# Minibinder design against a bacterial HTH arsR-type domain-containing protein

Target, an HTH arsR-type domain-containing protein from Bacteria: MEEIKYEEEITDLADLFKIFGDSTRLKILYVLMKKEKNVTEITDDLNMTQSAVSHSLRILKTNKLVSARREGKAVYYSLADDHVKTIIAMGKEHIEED

Starting binder: SNKEAEIERLNDEIEGLLKEIRDLMGKLTGLVVQLVEAEQDPNGTQEQIDALEAQIAATMQQIEDDIAQAFADVAEVKALAQ

Structure prediction before any mutation:
Amino acid sequence: MEEIKYEEEITDLADLFKIFGDSTRLKILYVLMKKEKNVTEITDDLNMTQSAVSHSLRILKTNKLVSARREGKAVYYSLADDHVKTIIAMGKEHIEED
Amino acid sequence: SNKEAEIERLNDEIEGLLKEIRDLMGKLTGLVVQLVEAEQDPNGTQEQIDALEAQIAATMQQIEDDIAQAFADVAEVKALAQ
Repeated sequence: MEEIKYEEEITDLADLFKIFGDSTRLKILYVLMKKEKNVTEITDDLNMTQSAVSHSLRILKTNKLVSARREGKAVYYSLADDHVKTIIAMGKEHIEED
Repeated sequence: SNKEAEIERLNDEIEGLLKEIRDLMGKLTGLVVQLVEAEQDPNGTQEQIDALEAQIAATMQQIEDDIAQAFADVAEVKALAQ
């Protein structure tokens, strides 16, 4: 039934928006586009508190949008895969075309 | 019949809402990129930042409204199909 197909698609978009519909999380994803960064680098780039950045990174990691690796005492975050990079790049391209 | 025509109209509306939601999510991402760049620009103004924040909030609200309308339309299709 078409209504079942649309309901699944709406649910998928609603779930995506729960994660992407936050400016802090989107800012973090954007600054990770160039290279992996630790929490201090992200807070410095965005002029935000470590608490706010760490909270958002936990959500992004739980939803598999970022990956973390340990180097000594520091944890470095990066975009989880090329699909996430593509989503952010498409948004940037959309605005620059205007 | 009238039910079939109304179901078709609602399905067309849902499809349009889904396309609009995707477009708005792309716009949202781009506005946030612009906001980060304005905040990092030594020549950036508070007026520019405030305008971008207002556009972001409006875009988020429009996405929420479209999602709610799309679910409402699905519920109406289900009621008509009974």

All structures and binding outcomes here are computed predictions, and none has been measured in an experiment.

## Around target I10, L13 and H94

Trial 1 makes the edit F71Y on binder helix 2 and scores about level with the starting design. The phenylalanine rests against target I10. Tyrosine keeps that contact, and its hydroxyl allows a hydrogen bond to target T11. The extra bond brings no evident benefit, perhaps because water can satisfy both partners just as well. The starting sequence remains the working design.

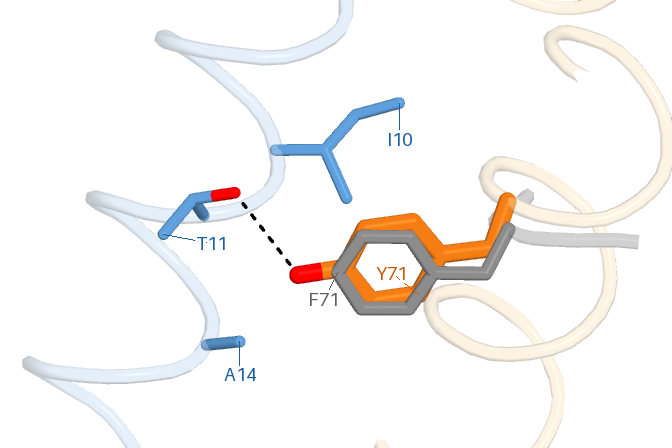
F71Y is shown with the old side chain in gray, the new one in orange, and target I10, T11 and A14 in blue. These views use one predicted model apiece and draw its polar contacts as dashes; the text follows the consensus of the predictions, so the two can differ.

Trial 2, G26L on binder helix 1, is a predicted gain. Glycine, having no side chain, only grazes target G91 and H94, whereas leucine lies against M90 and H94. Nearby, binder L31 comes into contact with target I95. The leucine probably buries surface that glycine leaves uncovered, and it is also the better helix former. G26L enters the working design.

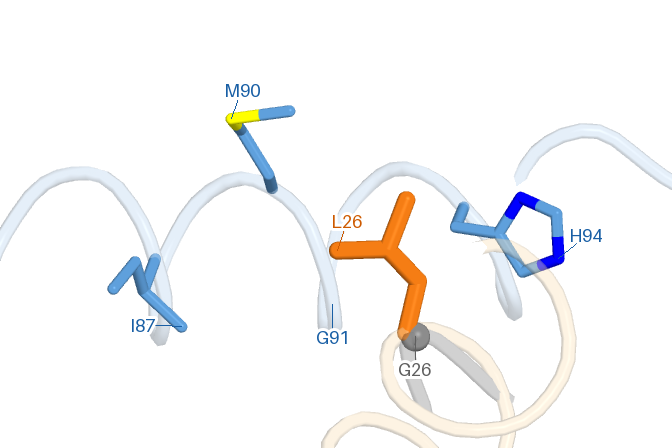
G26L is shown beside target I87, M90, G91 and H94.

Trial 3 combines I14L+I21Y+M25V on binder helix 1 and scores below the working design. Position 14 touches target Y6 either way. Y21 keeps the isoleucine's contact with target L13, hydrogen bonds to its backbone and reaches F17. V25, however, loses the methionine's contacts with target L16 and F17, and binder T29 trades target I88 and G91 for F20. The lost hydrophobic packing may outweigh the additions, though the edits are not tested separately. None is kept.

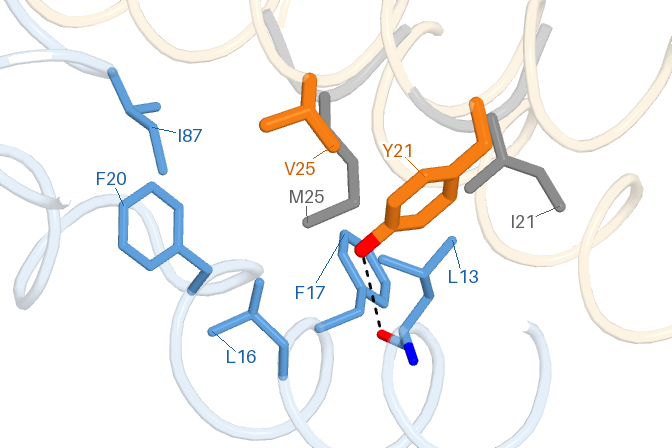
I21Y and M25V appear with target L13, L16, F17, F20 and I87.

In trial 4, V74N on binder helix 2 scores above the working design. Valine contacts target E7, and asparagine touches both E7 and I10. On helix 1, binder I7 now meets target E3, while binder N11 hydrogen bonds to the E3 backbone and touches target K5. A polar amide may suit this charged end of the target better, although N74 makes no hydrogen bond to the target itself. V74N is carried forward.

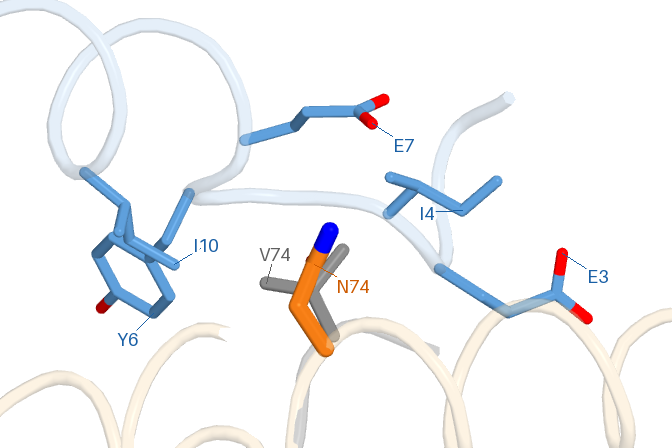
V74N is drawn among target E3, I4, Y6, E7 and I10.

Trial 5, L26G+F71K+N74V, gives a large predicted loss. Glycine gives up the leucine's packing against target M90 and H94, and V74 only brushes Y6, E7 and I10. Binder F71 by now contacts target I10, T11 and A14, of which lysine keeps just I10. Two hydrogen bonds also disappear, from binder N11 to target E3 and from binder D23 to target H94. Undoing both earlier gains plausibly explains much of the drop, leaving the lysine's share unknown. All three edits are discarded.

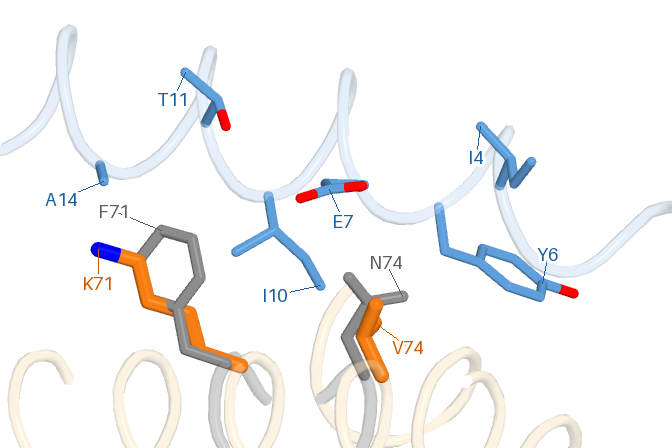
N74V and F71K are shown with target I4, Y6, E7, I10, T11 and A14.

## The patch around target F17 and F20

Trial 6 introduces N2Q+T29I+F71Y, for a predicted gain. Binder position 2 has no stable target contact with either residue, and Y71 retains target I10 and A14 but not T11. On helix 1, T29 touches target I88 and G91, and isoleucine extends that reach to target F20 and L26. Replacing a hydroxyl with a larger nonpolar group suits such a hydrophobic site and is the likeliest explanation, but no trial isolates T29I. All three edits join the working design.

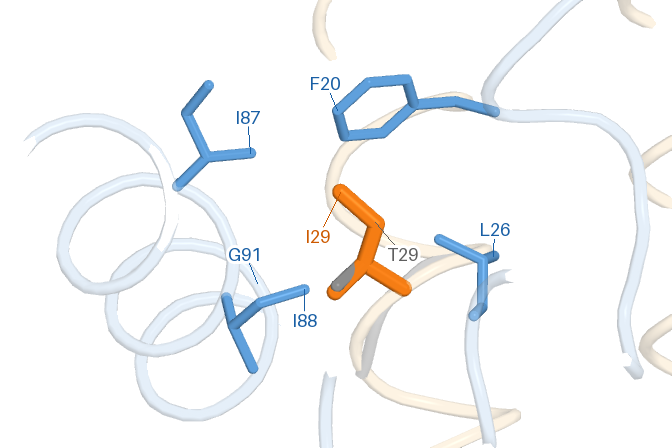
T29I is shown with target F20, L26, I87, I88 and G91.

Trial 7, Q40Y+M60H+E64M, leaves the prediction about unchanged. On binder helix 1, Y40 loses the glutamine's hydrogen bond to the backbone of target D45. On helix 2, M60 spans target F17, G21, D22 and S23, while histidine keeps F17 and hydrogen bonds to the G21 backbone. Position 64 touches F17 either way. These changes may offset one another or each matter little, and they are not adopted.

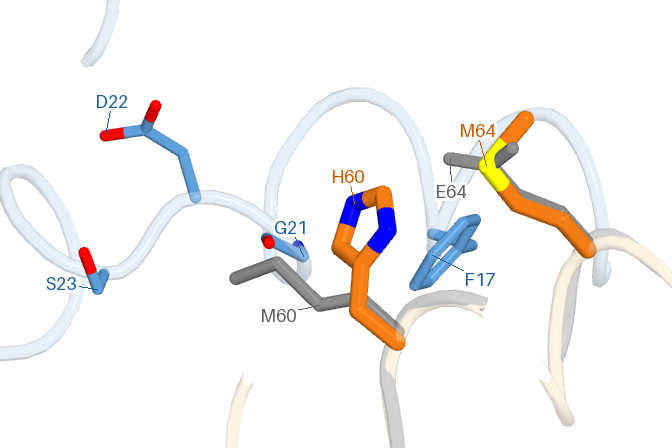
M60H and E64M appear beside target F17, G21, D22 and S23.

Trial 8 reverses a charge on binder helix 2 with E64K and scores on a par with the working design. Glutamate and lysine both lean on target F17, and neither forms a salt bridge with the target. The contact probably uses the hydrocarbon stretch that both side chains have, which would also fit the tolerance of methionine in trial 7. E64 stays.

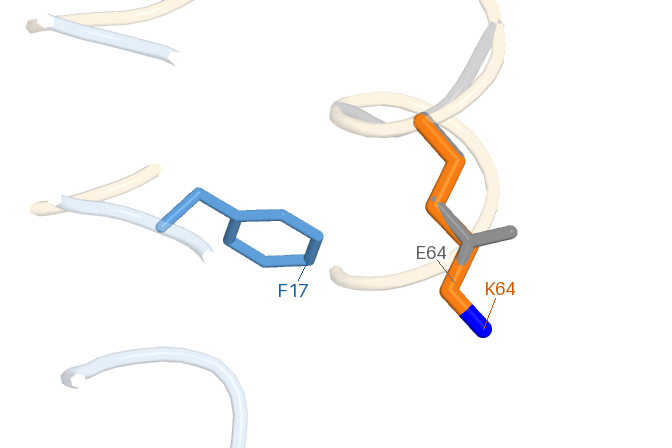
E64K is drawn next to target F17.

## Binder helix 1 along target Y30 and M90 to I95

With K27R on binder helix 1, trial 9 brings neither a predicted gain nor a loss. The lysine lies at the fringe of target H94 and I95, and the longer arginine makes fuller contact with I95. A charged side chain touching a hydrophobic residue at the rim may bury too little to matter. The binder keeps K27.

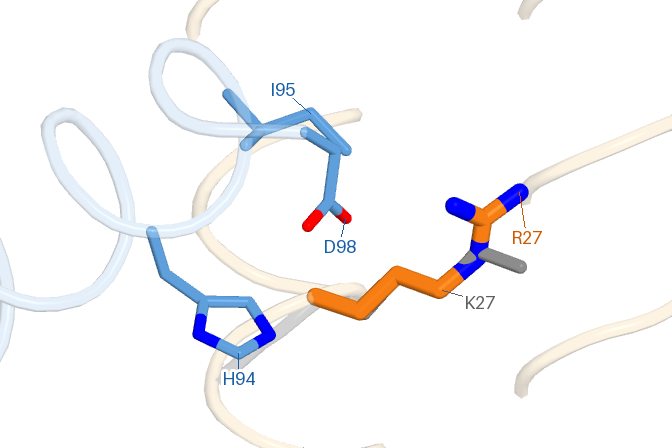
K27R is shown near target H94, I95 and D98.

Trial 10, L31M, scores about the same as the working design. Leucine and methionine at this helix 1 position both sit against target I95. They are nonpolar and similar in volume, so the contact seems indifferent to the choice between a branched chain and a flexible straight one. L31 is retained.

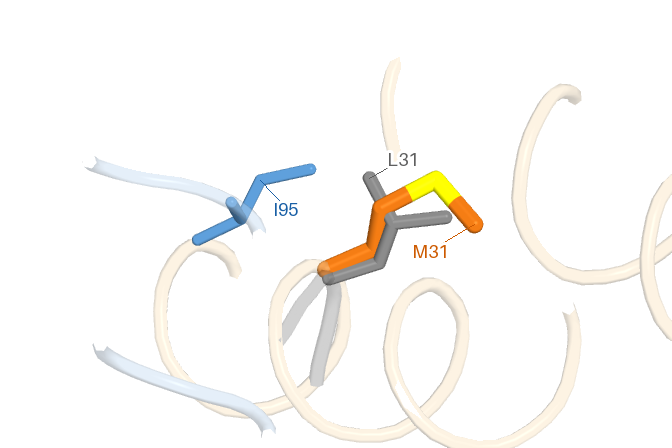
L31M is drawn beside target I95.

Trial 11 applies E8P+M25Y+L26V to binder helix 1, and the result is a predicted loss. Y25 keeps the methionine's contacts with target L16 and F17, adds L13 and F20, and hydrogen bonds to the L13 and F17 backbones. V26 still meets target M90 and H94 but loses G91, which the leucine now touches. Binder D23, I29 and V32 lose links to target H94, L26 and S23, respectively.

Position 8 has no lasting target contact, but proline lacks the backbone NH that a helix needs. A disturbed helix, a bulky tyrosine displacing its neighbors or the shorter valine could each be responsible. The working design stays as it is.

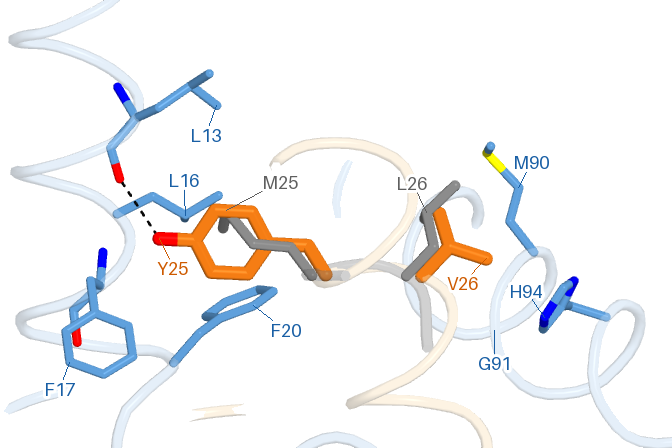
M25Y and L26V appear with target L13, L16, F17, F20, M90, G91 and H94.

In trial 12, E37M on binder helix 1 makes no clear difference to the prediction. Glutamate lies against target Y30 and hydrogen bonds to it, while methionine only skims Y30 and K92. That bond appears dispensable, possibly because it competes with water. The edit is not carried forward.

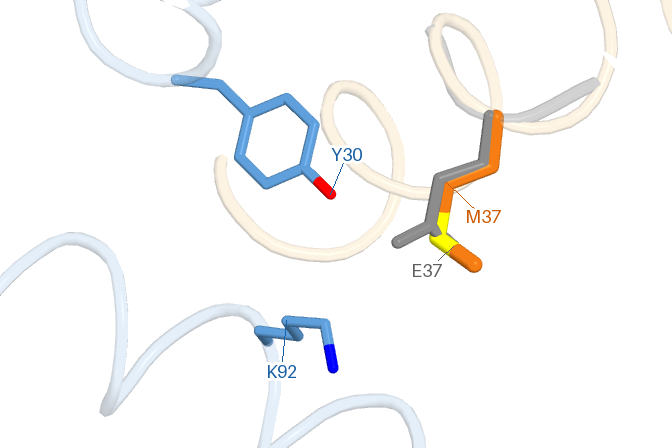
E37M is shown with target Y30 and K92.

Trial 13, G30D on binder helix 1, scores below the working design. Glycine sits close to target G91, K92 and I95 with little direct contact. Aspartate presses against I95, but binder L31 and Q34 both lose that residue, and binder D23 loses its hydrogen bond to target H94. The helices probably approach too closely here to accommodate a charged side chain beside a nonpolar one, though size and charge cannot be told apart. G30 remains.

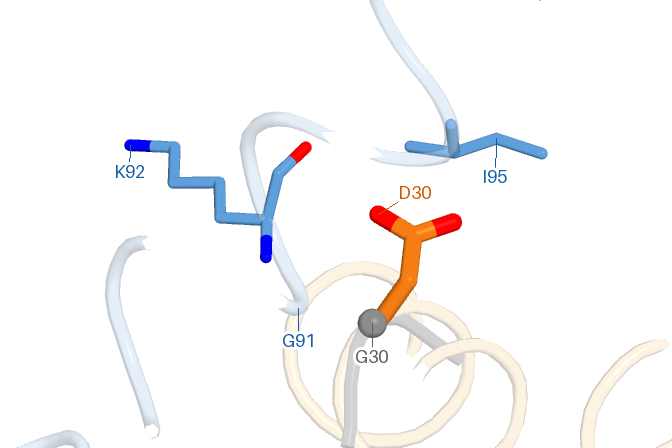
G30D is drawn with target G91, K92 and I95.

## Binder helix 2 along target M1 to F17

Trial 14, E8Q+Y71R+K78E, comes out about even with the working design. Binder position 8 still has no stable partner on the target. R71 only grazes target I10 and A14, where tyrosine makes full contact. E78 keeps target I4 but replaces the lysine's salt bridge to target E7 with two nearby negative charges. The contacts suggest a penalty and do not explain its absence. None of the edits is kept.

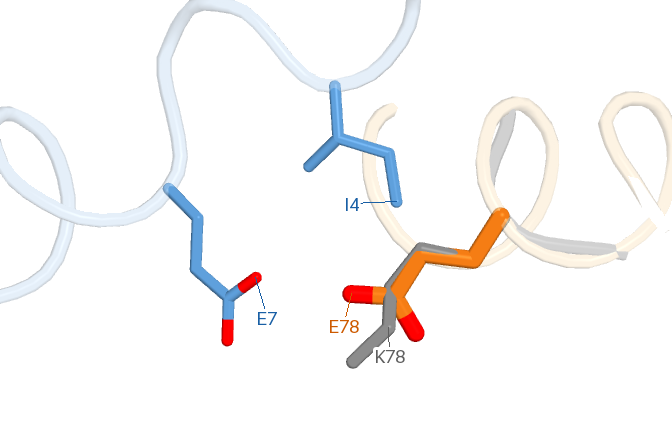
K78E is shown beside target I4 and E7.

Trial 15 shrinks a helix 2 side chain with Y71N, with no appreciable predicted change. Asparagine gives up target A14 and hardly reaches I10. The aromatic ring therefore seems to contribute little, perhaps because binder L18, A70 and N74 also cover target I10. The working design keeps Y71.

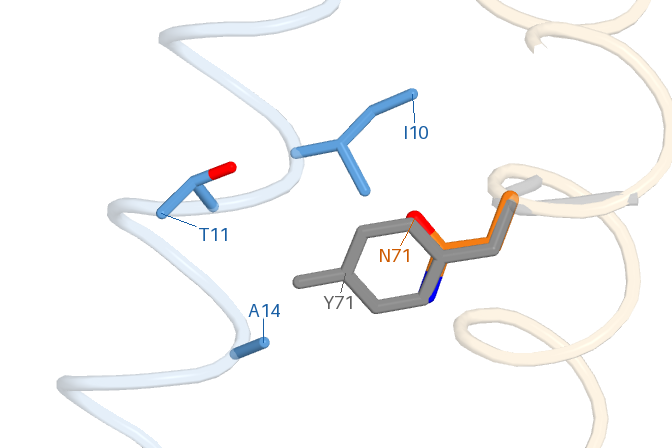
Y71N appears with target I10, T11 and A14.

Trial 16, I63N on binder helix 2, scores level with the working design. Both isoleucine and asparagine touch target F17. A polar amide is usually a poorer partner for a phenyl ring, but binder M25, M60 and I67 also surround F17 and may make this contact less important. I63 is left in place.

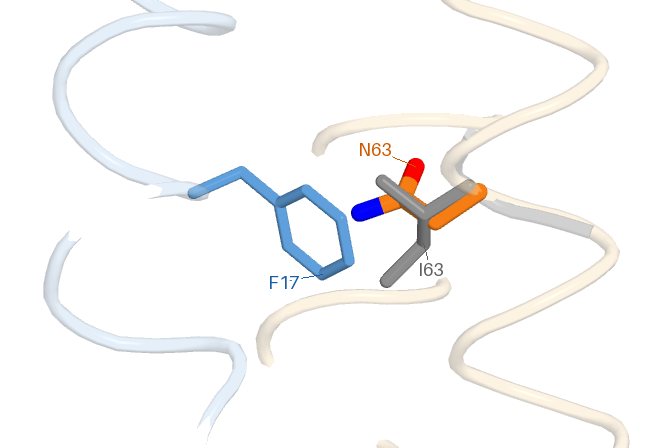
I63N is shown next to target F17.

In trial 17, K78W near the end of binder helix 2 yields about the same prediction as the working design. Lysine touches target I4 and forms a salt bridge with E7. Tryptophan keeps I4, reaches target M1 and hydrogen bonds to E7 instead. Together with trial 14, this suggests that neither charge nor bulk matters much at this outer position. K78 stays.

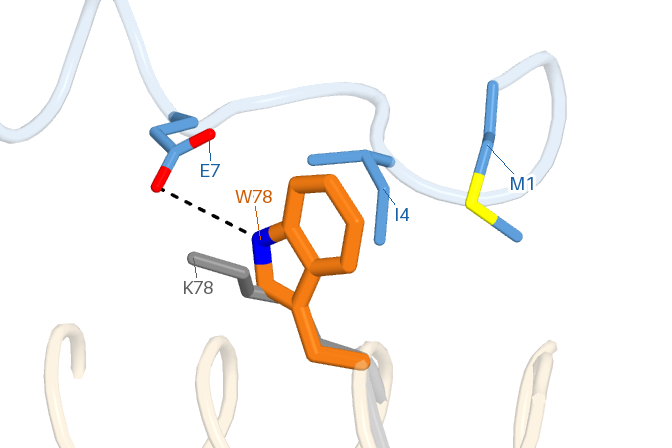
K78W is drawn with target M1, I4 and E7.

Trial 18 restores the starting residue with Y71F and scores about even with the working design. Either ring on helix 2 lies against target I10 and A14, although with phenylalanine binder I29 loses its contact with target F20. As in trial 1, the hydroxyl seems unimportant, which argues against F71Y as the source of the predicted gain in trial 6. The edit is not adopted.

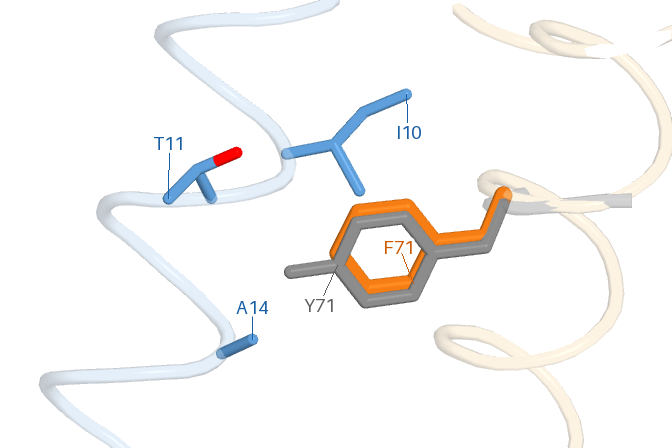
Y71F is shown beside target I10, T11 and A14.

## The interface as a whole

The best design is the one from trial 6. It carries N2Q+G26L+T29I+F71Y+V74N, scores far above the start and has a confidently predicted interface.

Final binder: SQKEAEIERLNDEIEGLLKEIRDLMLKLIGLVVQLVEAEQDPNGTQEQIDALEAQIAATMQQIEDDIAQAYADNAEVKALAQ

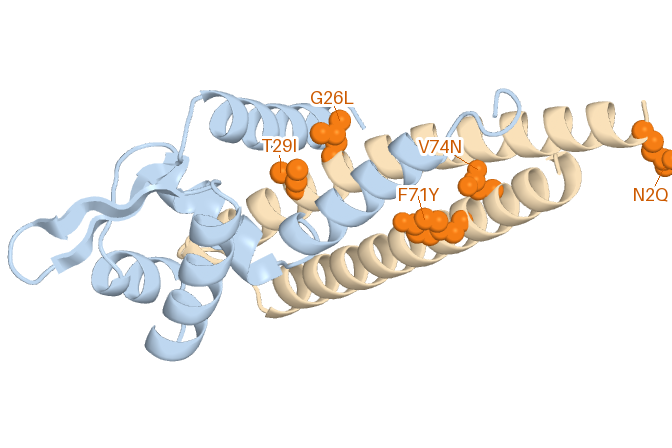
The final complex shows the target in pale blue and the binder in pale orange, with side chains that differ from the start as orange spheres.

The predictions favor two helices that lay nonpolar side chains along the target's hydrophobic surface. Binder I14, L18 and I21 cover target Y6, I10 and L13, while binder M25, M60 and I67 gather around target F17. Binder V32, V33 and V36 meet the region of target K27 and Y30. Most of these positions are never edited alone, so their importance is inferred from modelled contacts.

The clearest preferences are leucine at binder position 26 against target M90 and H94, glycine over aspartate at 30, and asparagine over valine at 74 beside target E7 and I10. Isoleucine at 29, reaching target F20, L26 and I88, and flexible methionine at 25 also appear favored, on the evidence of combined edits only. Binder positions 27, 31, 37, 63, 64, 71 and 78 each accept a single edit with little predicted effect, and adding or removing one peripheral hydrogen bond or salt bridge need not change the outcome.

For predicted binding, the changes to avoid are removing the side chain at 26 and placing aspartate at 30. Valine or tyrosine at 25, valine at 26 and proline within helix 1 are suspect, since they occur only in combinations that score lower. Above all, the predictions favor filling open hydrophobic space while leaving the neighboring contacts of helix 1 intact.